Biochemist: This site mixes exposed hydrophobic side chains with many lysines and arginines, so a binder has to cover a greasy surface while accommodating positive charge. The target is a methylated-DNA-[protein]-cysteine S-methyltransferase DNA binding domain-containing protein from Flavobacteriaceae.

Its sequence is: MKSPKIVAVPEKMQKYYGTGSMLHPEIGMVEEAIALVPFGKVITIDTLARALAQTYGADVTCPLRIGNHLKRLSKTASQLPFWRVVRTDGYLIKFDNWEYWATVLAKEGFVLKFTKSNQVKVGMQSHQLFQFSIGGADH

The starting minibinder, of 64 residues, is: SEEFRRTLEEDPGLRAKGIEVLREYAFDVIGPVKMSDRGALDMLVFLVETPEEHEAFLRRLRAR

The predicted pose of the binder on its target:
Amino acid sequence: MKSPKIVAVPEKMQKYYGTGSMLHPEIGMVEEAIALVPFGKVITIDTLARALAQTYGADVTCPLRIGNHLKRLSKTASQLPFWRVVRTDGYLIKFDNWEYWATVLAKEGFVLKFTKSNQVKVGMQSHQLFQFSIGGADH
Amino acid sequence: SEEFRRTLEEDPGLRAKGIEVLREYAFDVIGPVKMSDRGALDMLVFLVETPEEHEAFLRRLRAR
Repeated sequence: MKSPKIVAVPEKMQKYYGTGSMLHPEIGMVEEAIALVPFGKVITIDTLARALAQTYGADVTCPLRIGNHLKRLSKTASQLPFWRVVRTDGYLIKFDNWEYWATVLAKEGFVLKFTKSNQVKVGMQSHQLFQFSIGGADH
Repeated sequence: SEEFRRTLEEDPGLRAKGIEVLREYAFDVIGPVKMSDRGALDMLVFLVETPEEHEAFLRRLRAR
């Protein structure tokens, strides 16, 4: 496993991410973070991206790079809860077997709405949204 | 990489397929986003970093 890489935000990406530093997350960082999301809670991919940046000392993390790792976890049958990460707008991420993961989320207590375009809105209450404890909380 | 960008920019059919693939992926992971064709190409080049990834992605596009 390669060391974490923090780089300057490329000029062509600055309209999306601003200026500063960017984390290129390794899969192990994603694994450690999602392992903390308990049964019955979900996190949006933008919140996960922000948490990773804060944890590793970067200004931003690209959610699409995180998405690559999540899809890899789904394809390797990982036991870590990649299915508890949802789109920023609260929809289920389209893993290959997304219908199965929709049934898993329903069993965890989420109300689901299936749309005509095969998207799954994950209905969630505030207590079902996971927030990381930020750095200083372990005193 | 610069080589990957050049390959796409020199082949309009391949460029169009790459942009389409990137837009579909972004929708699946983040949801609806506003992204021009140029922005989508820039993001695709940003995400495909290594020569091995570059070659694998081109094989995928050419098979479409």

How do they meet?

Structural biologist: All the structures and binding outcomes here are computed, not measured. The binder's second and third helices gather around target Leu64. Binder Met43 and Phe46 cover a patch around target Met13, while binder Asp28 and Glu49 form salt bridges with target Lys71 and Arg65. Each mutant is compared with the running best, initially this design.

Biochemist: What does G31Y do, in the loop after helix 2?

Structural biologist: It ranks far lower. Binder Gly31 only grazes target Arg87 and Asp89. Tyrosine rests against target Thr88 and Asp89, but binder Ala26 loses its packing with target Leu64. Accommodating the ring may disturb the neighboring helix.

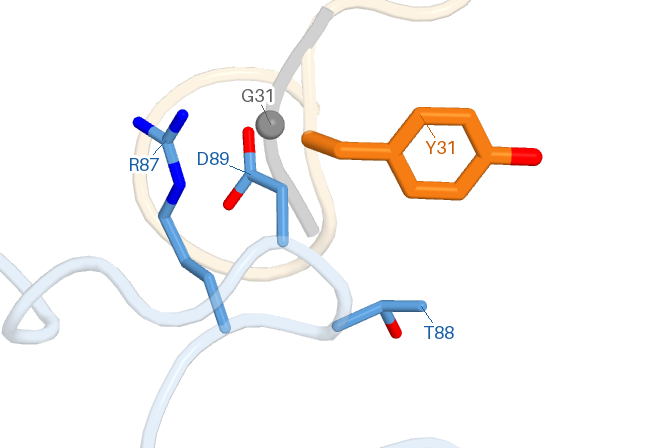
G31Y, with the old side chain gray, the new one orange, and target Arg87, Thr88 and Asp89 blue. These views use one predicted model apiece and draw its polar contacts as dashes; the text goes by what most predictions agree on, which may be fewer bonds.

Biochemist: And F27E, in helix 2?

Structural biologist: The ranking is about the same. Glutamate gives up the ring's packing against target Arg87 and Gln119 but keeps the backbone hydrogen bond to Arg87, so the ring seems dispensable.

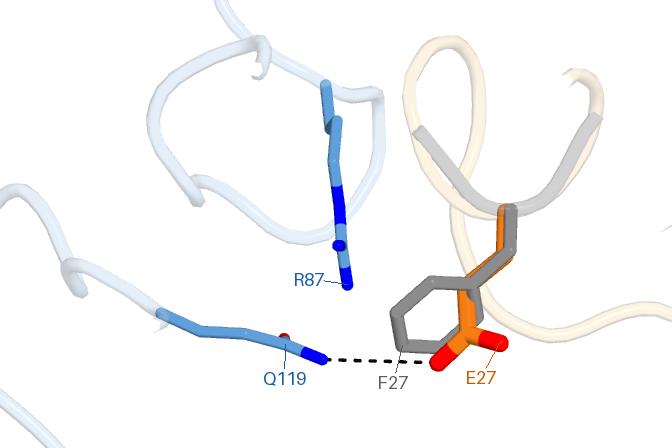
F27E beside target Arg87 and Gln119.

Biochemist: What about G39D, in helix 3?

Structural biologist: Predicted binding is essentially unchanged. Glycine hardly reaches target Lys15 and Tyr16, whereas aspartate makes a salt bridge with the first and a hydrogen bond with the second. The cost of stripping water from the carboxylate may cancel the benefit.

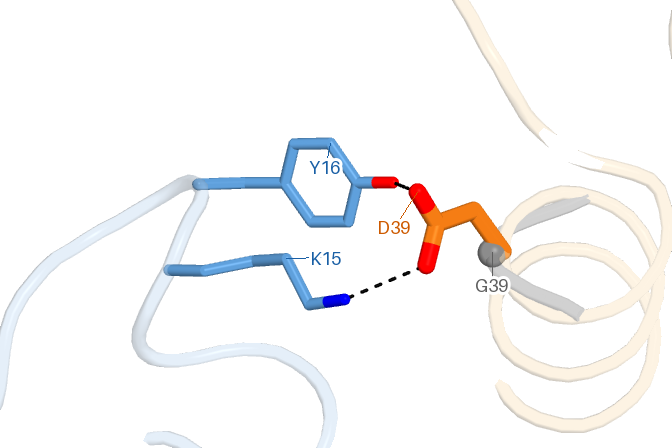
G39D with target Lys15 and Tyr16.

Biochemist: How does I30R fare, in helix 2?

Structural biologist: This mutant is expected to be a weaker binder. Isoleucine lies against target Leu64, while arginine finds no lasting partner. The binder shifts, and its Asp28 loses the salt bridge to target Lys71. A charged group probably suits this hydrophobic spot poorly.

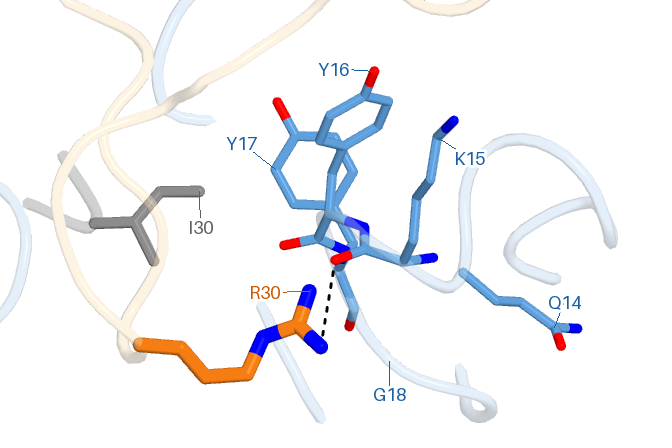
I30R, with the old binder overlaid on the new pose, and target Lys15, Tyr16 and Tyr17.

Biochemist: What happens with D28H, in the same helix?

Structural biologist: It ranks about level. Histidine keeps the packing against target Lys94 but loses the salt bridge to target Lys71, suggesting that this ion pair contributes little overall.

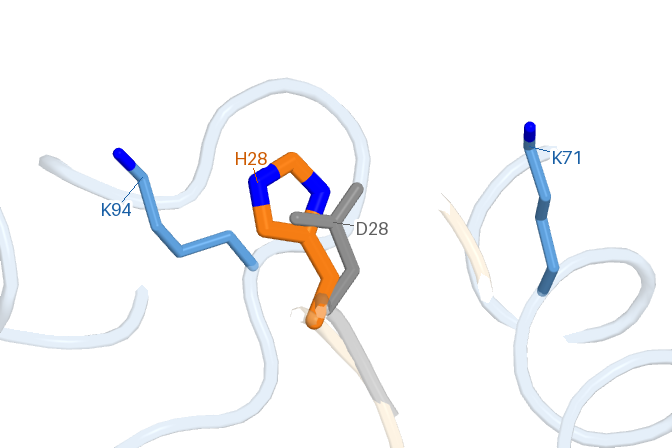
D28H with target Lys71 and Lys94.

Biochemist: And V29A, next door?

Structural biologist: That brings a large predicted loss. Valine sits against target Leu64 and Gly67, whereas alanine only brushes the surface. Removing two methyl groups probably leaves a gap in the hydrophobic packing.

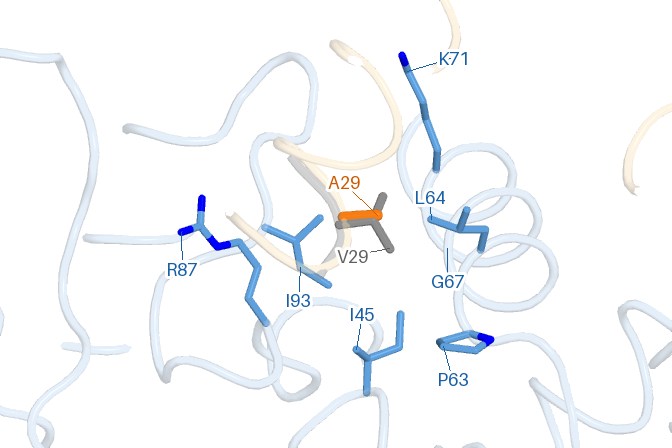
V29A among target Ile45, Leu64, Gly67 and Ile93.

Biochemist: What does Y25L do, also in helix 2?

Structural biologist: The prediction hardly moves. Tyrosine's hydrogen bonds to target Leu64 and Asn68 disappear, but leucine packs against both residues and target Lys71. Nonpolar contact appears sufficient here.

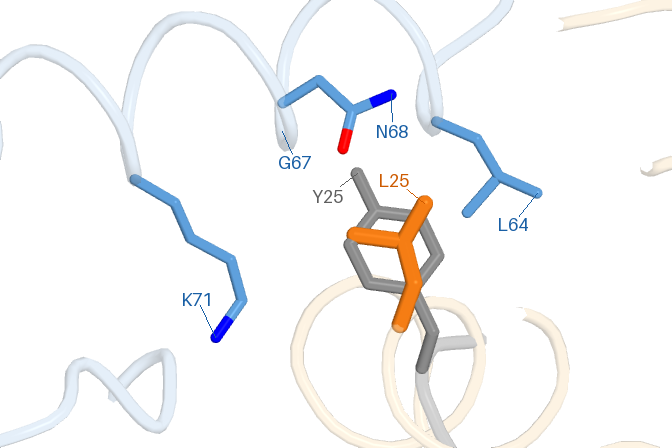
Y25L with target Leu64, Gly67, Asn68 and Lys71.

Biochemist: How about V29I?

Structural biologist: It is expected to be a stronger binder and becomes the running best. Isoleucine retains valine's contacts with target Leu64 and Gly67 and also reaches target Ile45. Binder Asp28 gains a hydrogen bond to the backbone of target Lys94. Together with the alanine result, this suggests that filling the hydrophobic space matters.

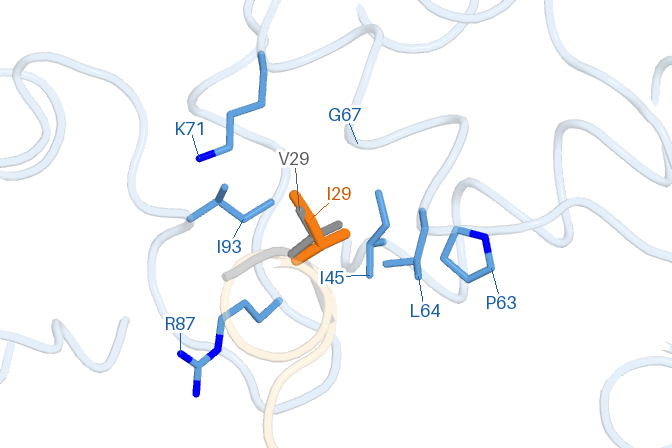
V29I among target Ile45, Leu64 and Gly67.

Biochemist: With Ile29 carried forward, what does E49W do, at the end of helix 3?

Structural biologist: It ranks lower. Glutamate packs against target Arg65 and pairs with its charge, while tryptophan merely skims target Ser3 and Arg65. The ring apparently offers too little to replace those interactions.

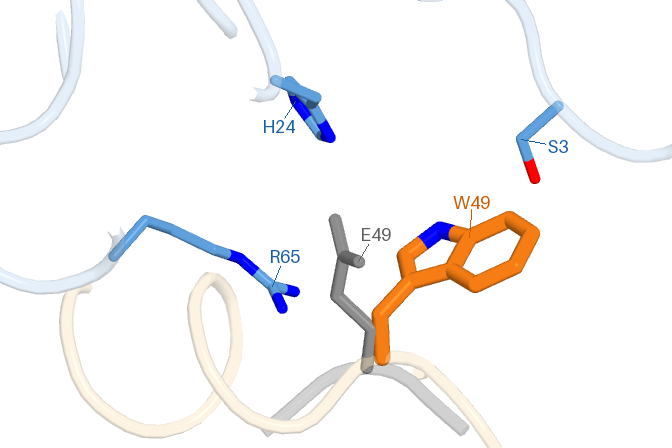
E49W with target Ser3, His24 and Arg65.

Biochemist: And G31F, in the loop after helix 2?

Structural biologist: The predicted loss is large. Glycine's light contacts with target Arg87 and Asp89 give way to an equally faint one with target Thr88, and binder Phe27 stops packing against Arg87. Since tyrosine fares similarly, bulk or the loss of glycine's backbone freedom is a likelier cause than the hydroxyl.

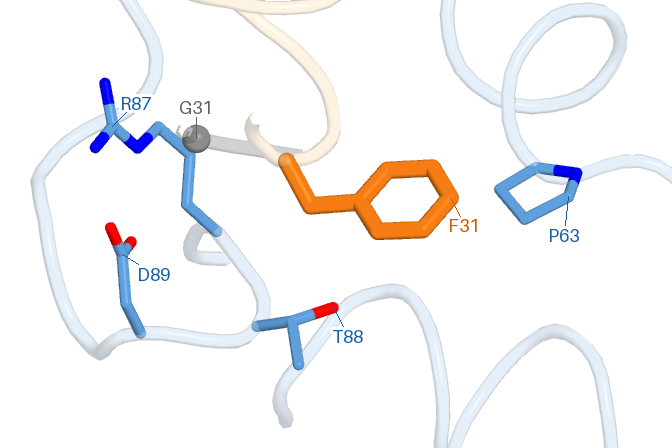
G31F near target Arg87, Thr88 and Asp89.

Biochemist: What about E53F, in helix 4?

Structural biologist: This is a predicted gain, and the change joins Ile29 in the running best. Glutamate has no stable target contact, but phenylalanine lies against target Asn68. Binder Leu47 adds packing and a backbone hydrogen bond with target Arg65, although binder Tyr25 loses a hydrogen bond to Asn68. The benefit may come from both the ring's broad surface and these adjustments.

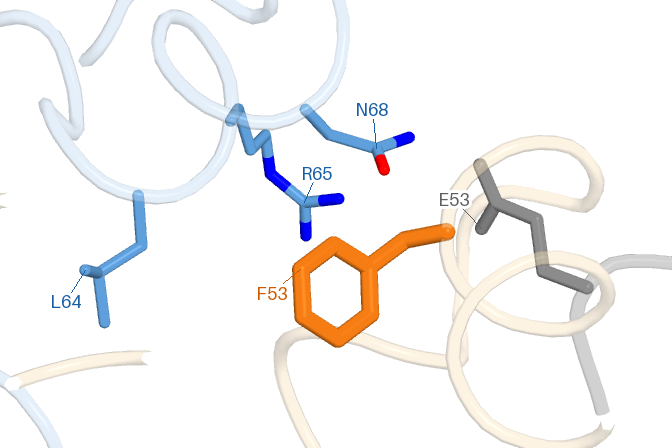
E53F, with the old binder overlaid on the new pose, and target Leu64, Arg65 and Asn68.

Biochemist: How does the neighboring change E52S fare?

Structural biologist: It ranks about the same, so Glu52 stays. Serine adds contact with target Arg72, and both residues hydrogen-bond to target Asn68 through their backbone, which does not require a carboxylate.

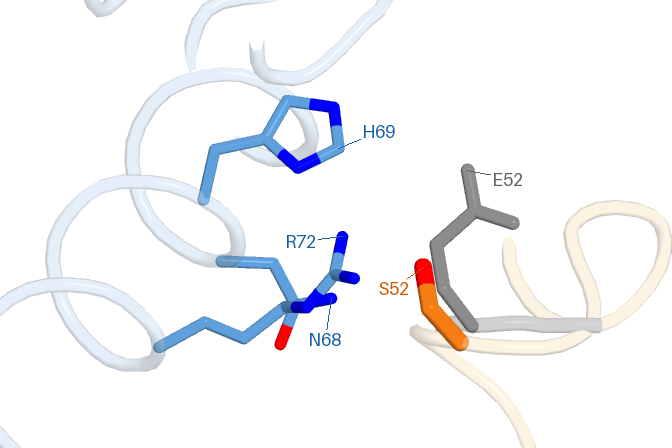
E52S with target Asn68, His69 and Arg72.

Biochemist: And A26L, back in helix 2?

Structural biologist: This mutant is expected to be a much weaker binder. Either side chain touches target Leu64, but with leucine, binder Tyr25 and Asp28 lose hydrogen bonds to the backbone of target Leu64 and Lys94. The extra bulk may keep the helix from seating closely.

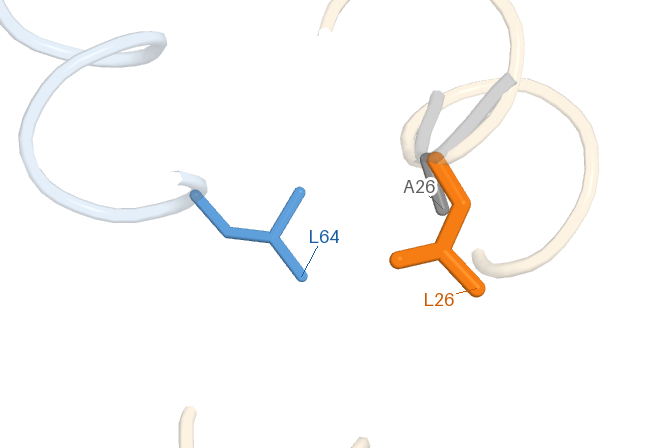
A26L against target Leu64.

Biochemist: What does E52R do?

Structural biologist: It gives a predicted loss. The backbone hydrogen bond to target Asn68 goes, and the new arginine lies against target Arg72. Repulsion between like charges would explain why serine is tolerated and arginine is not.

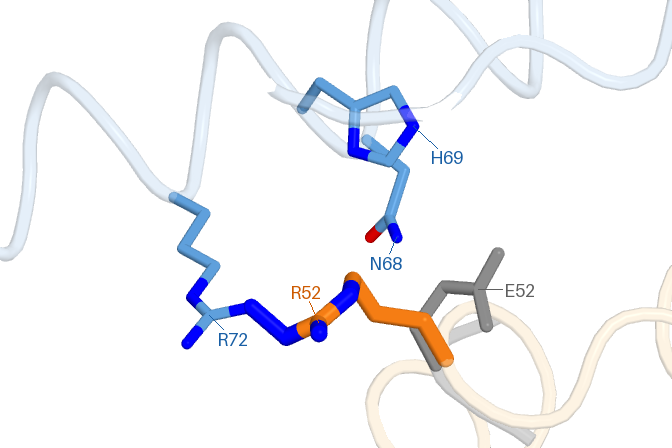
E52R with target Asn68, His69 and Arg72.

Biochemist: What happens with G31W?

Structural biologist: It ranks far lower. Glycine sits lightly beside target Arg87 and Asp89, but the tryptophan mutant cannot be placed reliably, so there are no new contacts to interpret. The outcome matches those of the other aromatics here.

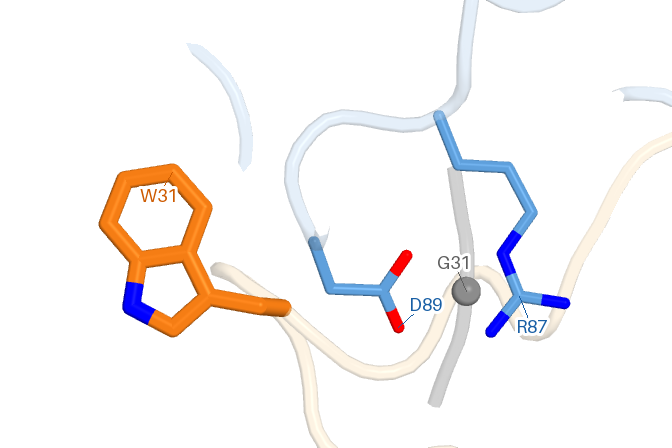
G31W overlaid on the earlier design's pose, with target Arg87 and Asp89.

Biochemist: How about M43L, in helix 3?

Structural biologist: A weaker binder is expected. Methionine touches target Met13, Tyr16, Tyr17 and Leu64, and leucine keeps only Tyr17. A flexible, unbranched chain probably follows this patch better than a shorter, branched one.

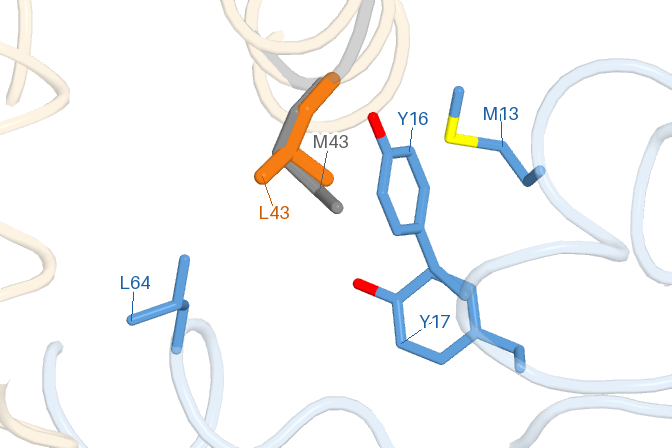
M43L among target Met13, Tyr16, Tyr17 and Leu64.

Biochemist: And I30L, in helix 2?

Structural biologist: The mutant ranks lower. Both isomers contact target Pro63 and Leu64, so their own contacts don't explain it. Moving the branch may unsettle other residues, since binder Met43 loses target Leu64 and binder Phe27 loses its packing with target Arg87.

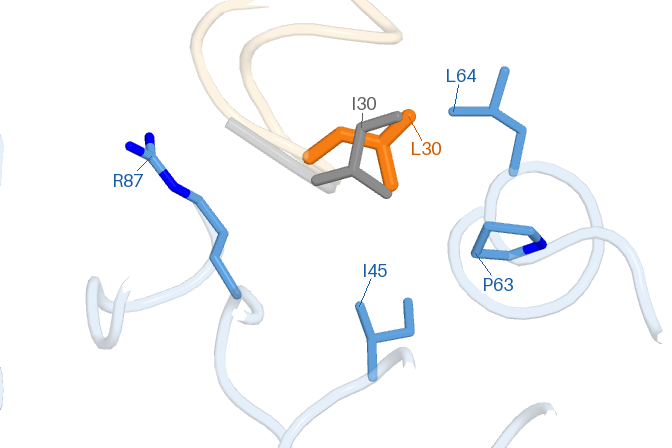
I30L with target Ile45, Pro63, Leu64 and Arg87.

Biochemist: What does T50D do, in the loop before helix 4?

Structural biologist: There is no clear predicted gain or loss, and Thr50 stays. Threonine hydrogen-bonds to target Arg65 and packs against it, while aspartate scarcely reaches it. A new salt bridge between binder Glu52 and target Arg72 may help compensate.

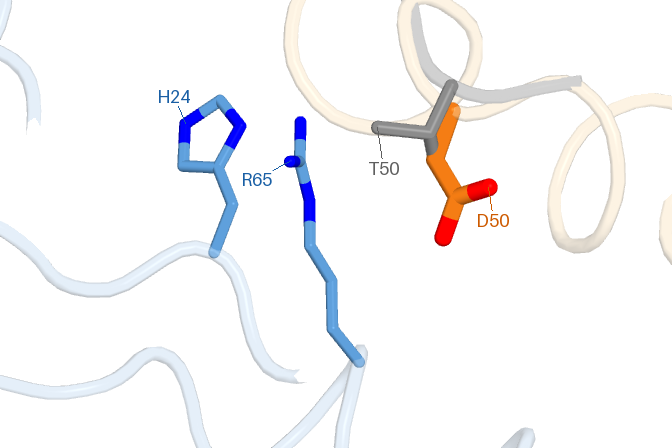
T50D near target His24 and Arg65.

Biochemist: What about M35K, in the loop before helix 3?

Structural biologist: That is a large predicted loss. Methionine rests against target Tyr16, whereas the lysine mutant has no dependable modelled placement. A charge may be unwelcome at this nonpolar contact, but that remains conjecture.

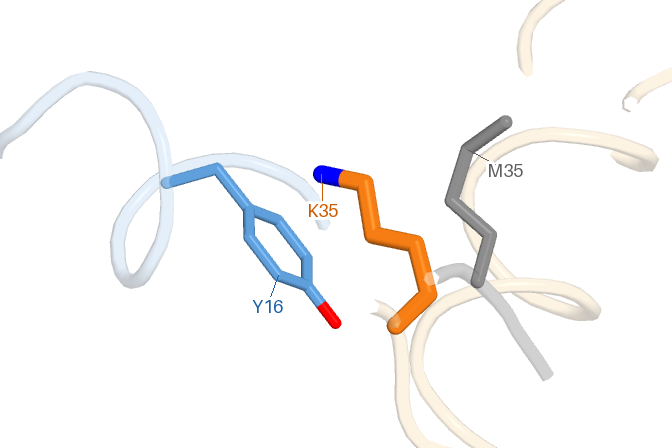
M35K beside target Tyr16.

Biochemist: Which design is best overall?

Structural biologist: V29I/E53F, which ranks far higher than the start and has a confidently predicted interface.

Its sequence is: SEEFRRTLEEDPGLRAKGIEVLREYAFDIIGPVKMSDRGALDMLVFLVETPEFHEAFLRRLRAR

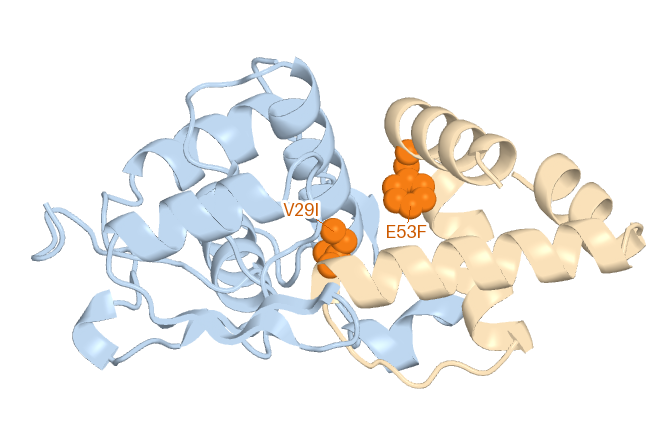
The whole V29I/E53F complex, with the target pale blue, the binder pale orange and the changed side chains as orange spheres.

Biochemist: So what does this target want from a binder?

Structural biologist: The predictions favor closely fitted hydrophobic packing around target Leu64. On the binder, that means a small alanine at 26, isoleucines at 29 and 30, and methionine at 43. They also favor binder Met35 against target Tyr16 and binder Phe53 against target Asn68. Binder Phe46 and Leu47 supply further packing and backbone hydrogen bonds to target Arg65, though no mutant probes them.

Binder positions 25, 27, 28, 39 and 50 each tolerate the one change tried, and an added salt bridge does not guarantee a predicted gain. The predictions favor keeping the binder's Gly31 and Glu49, and avoiding aromatics at 31, tryptophan at 49, alanine at 29, leucine at 26, 30 or 43, and positive charge at 30, 35 or 52.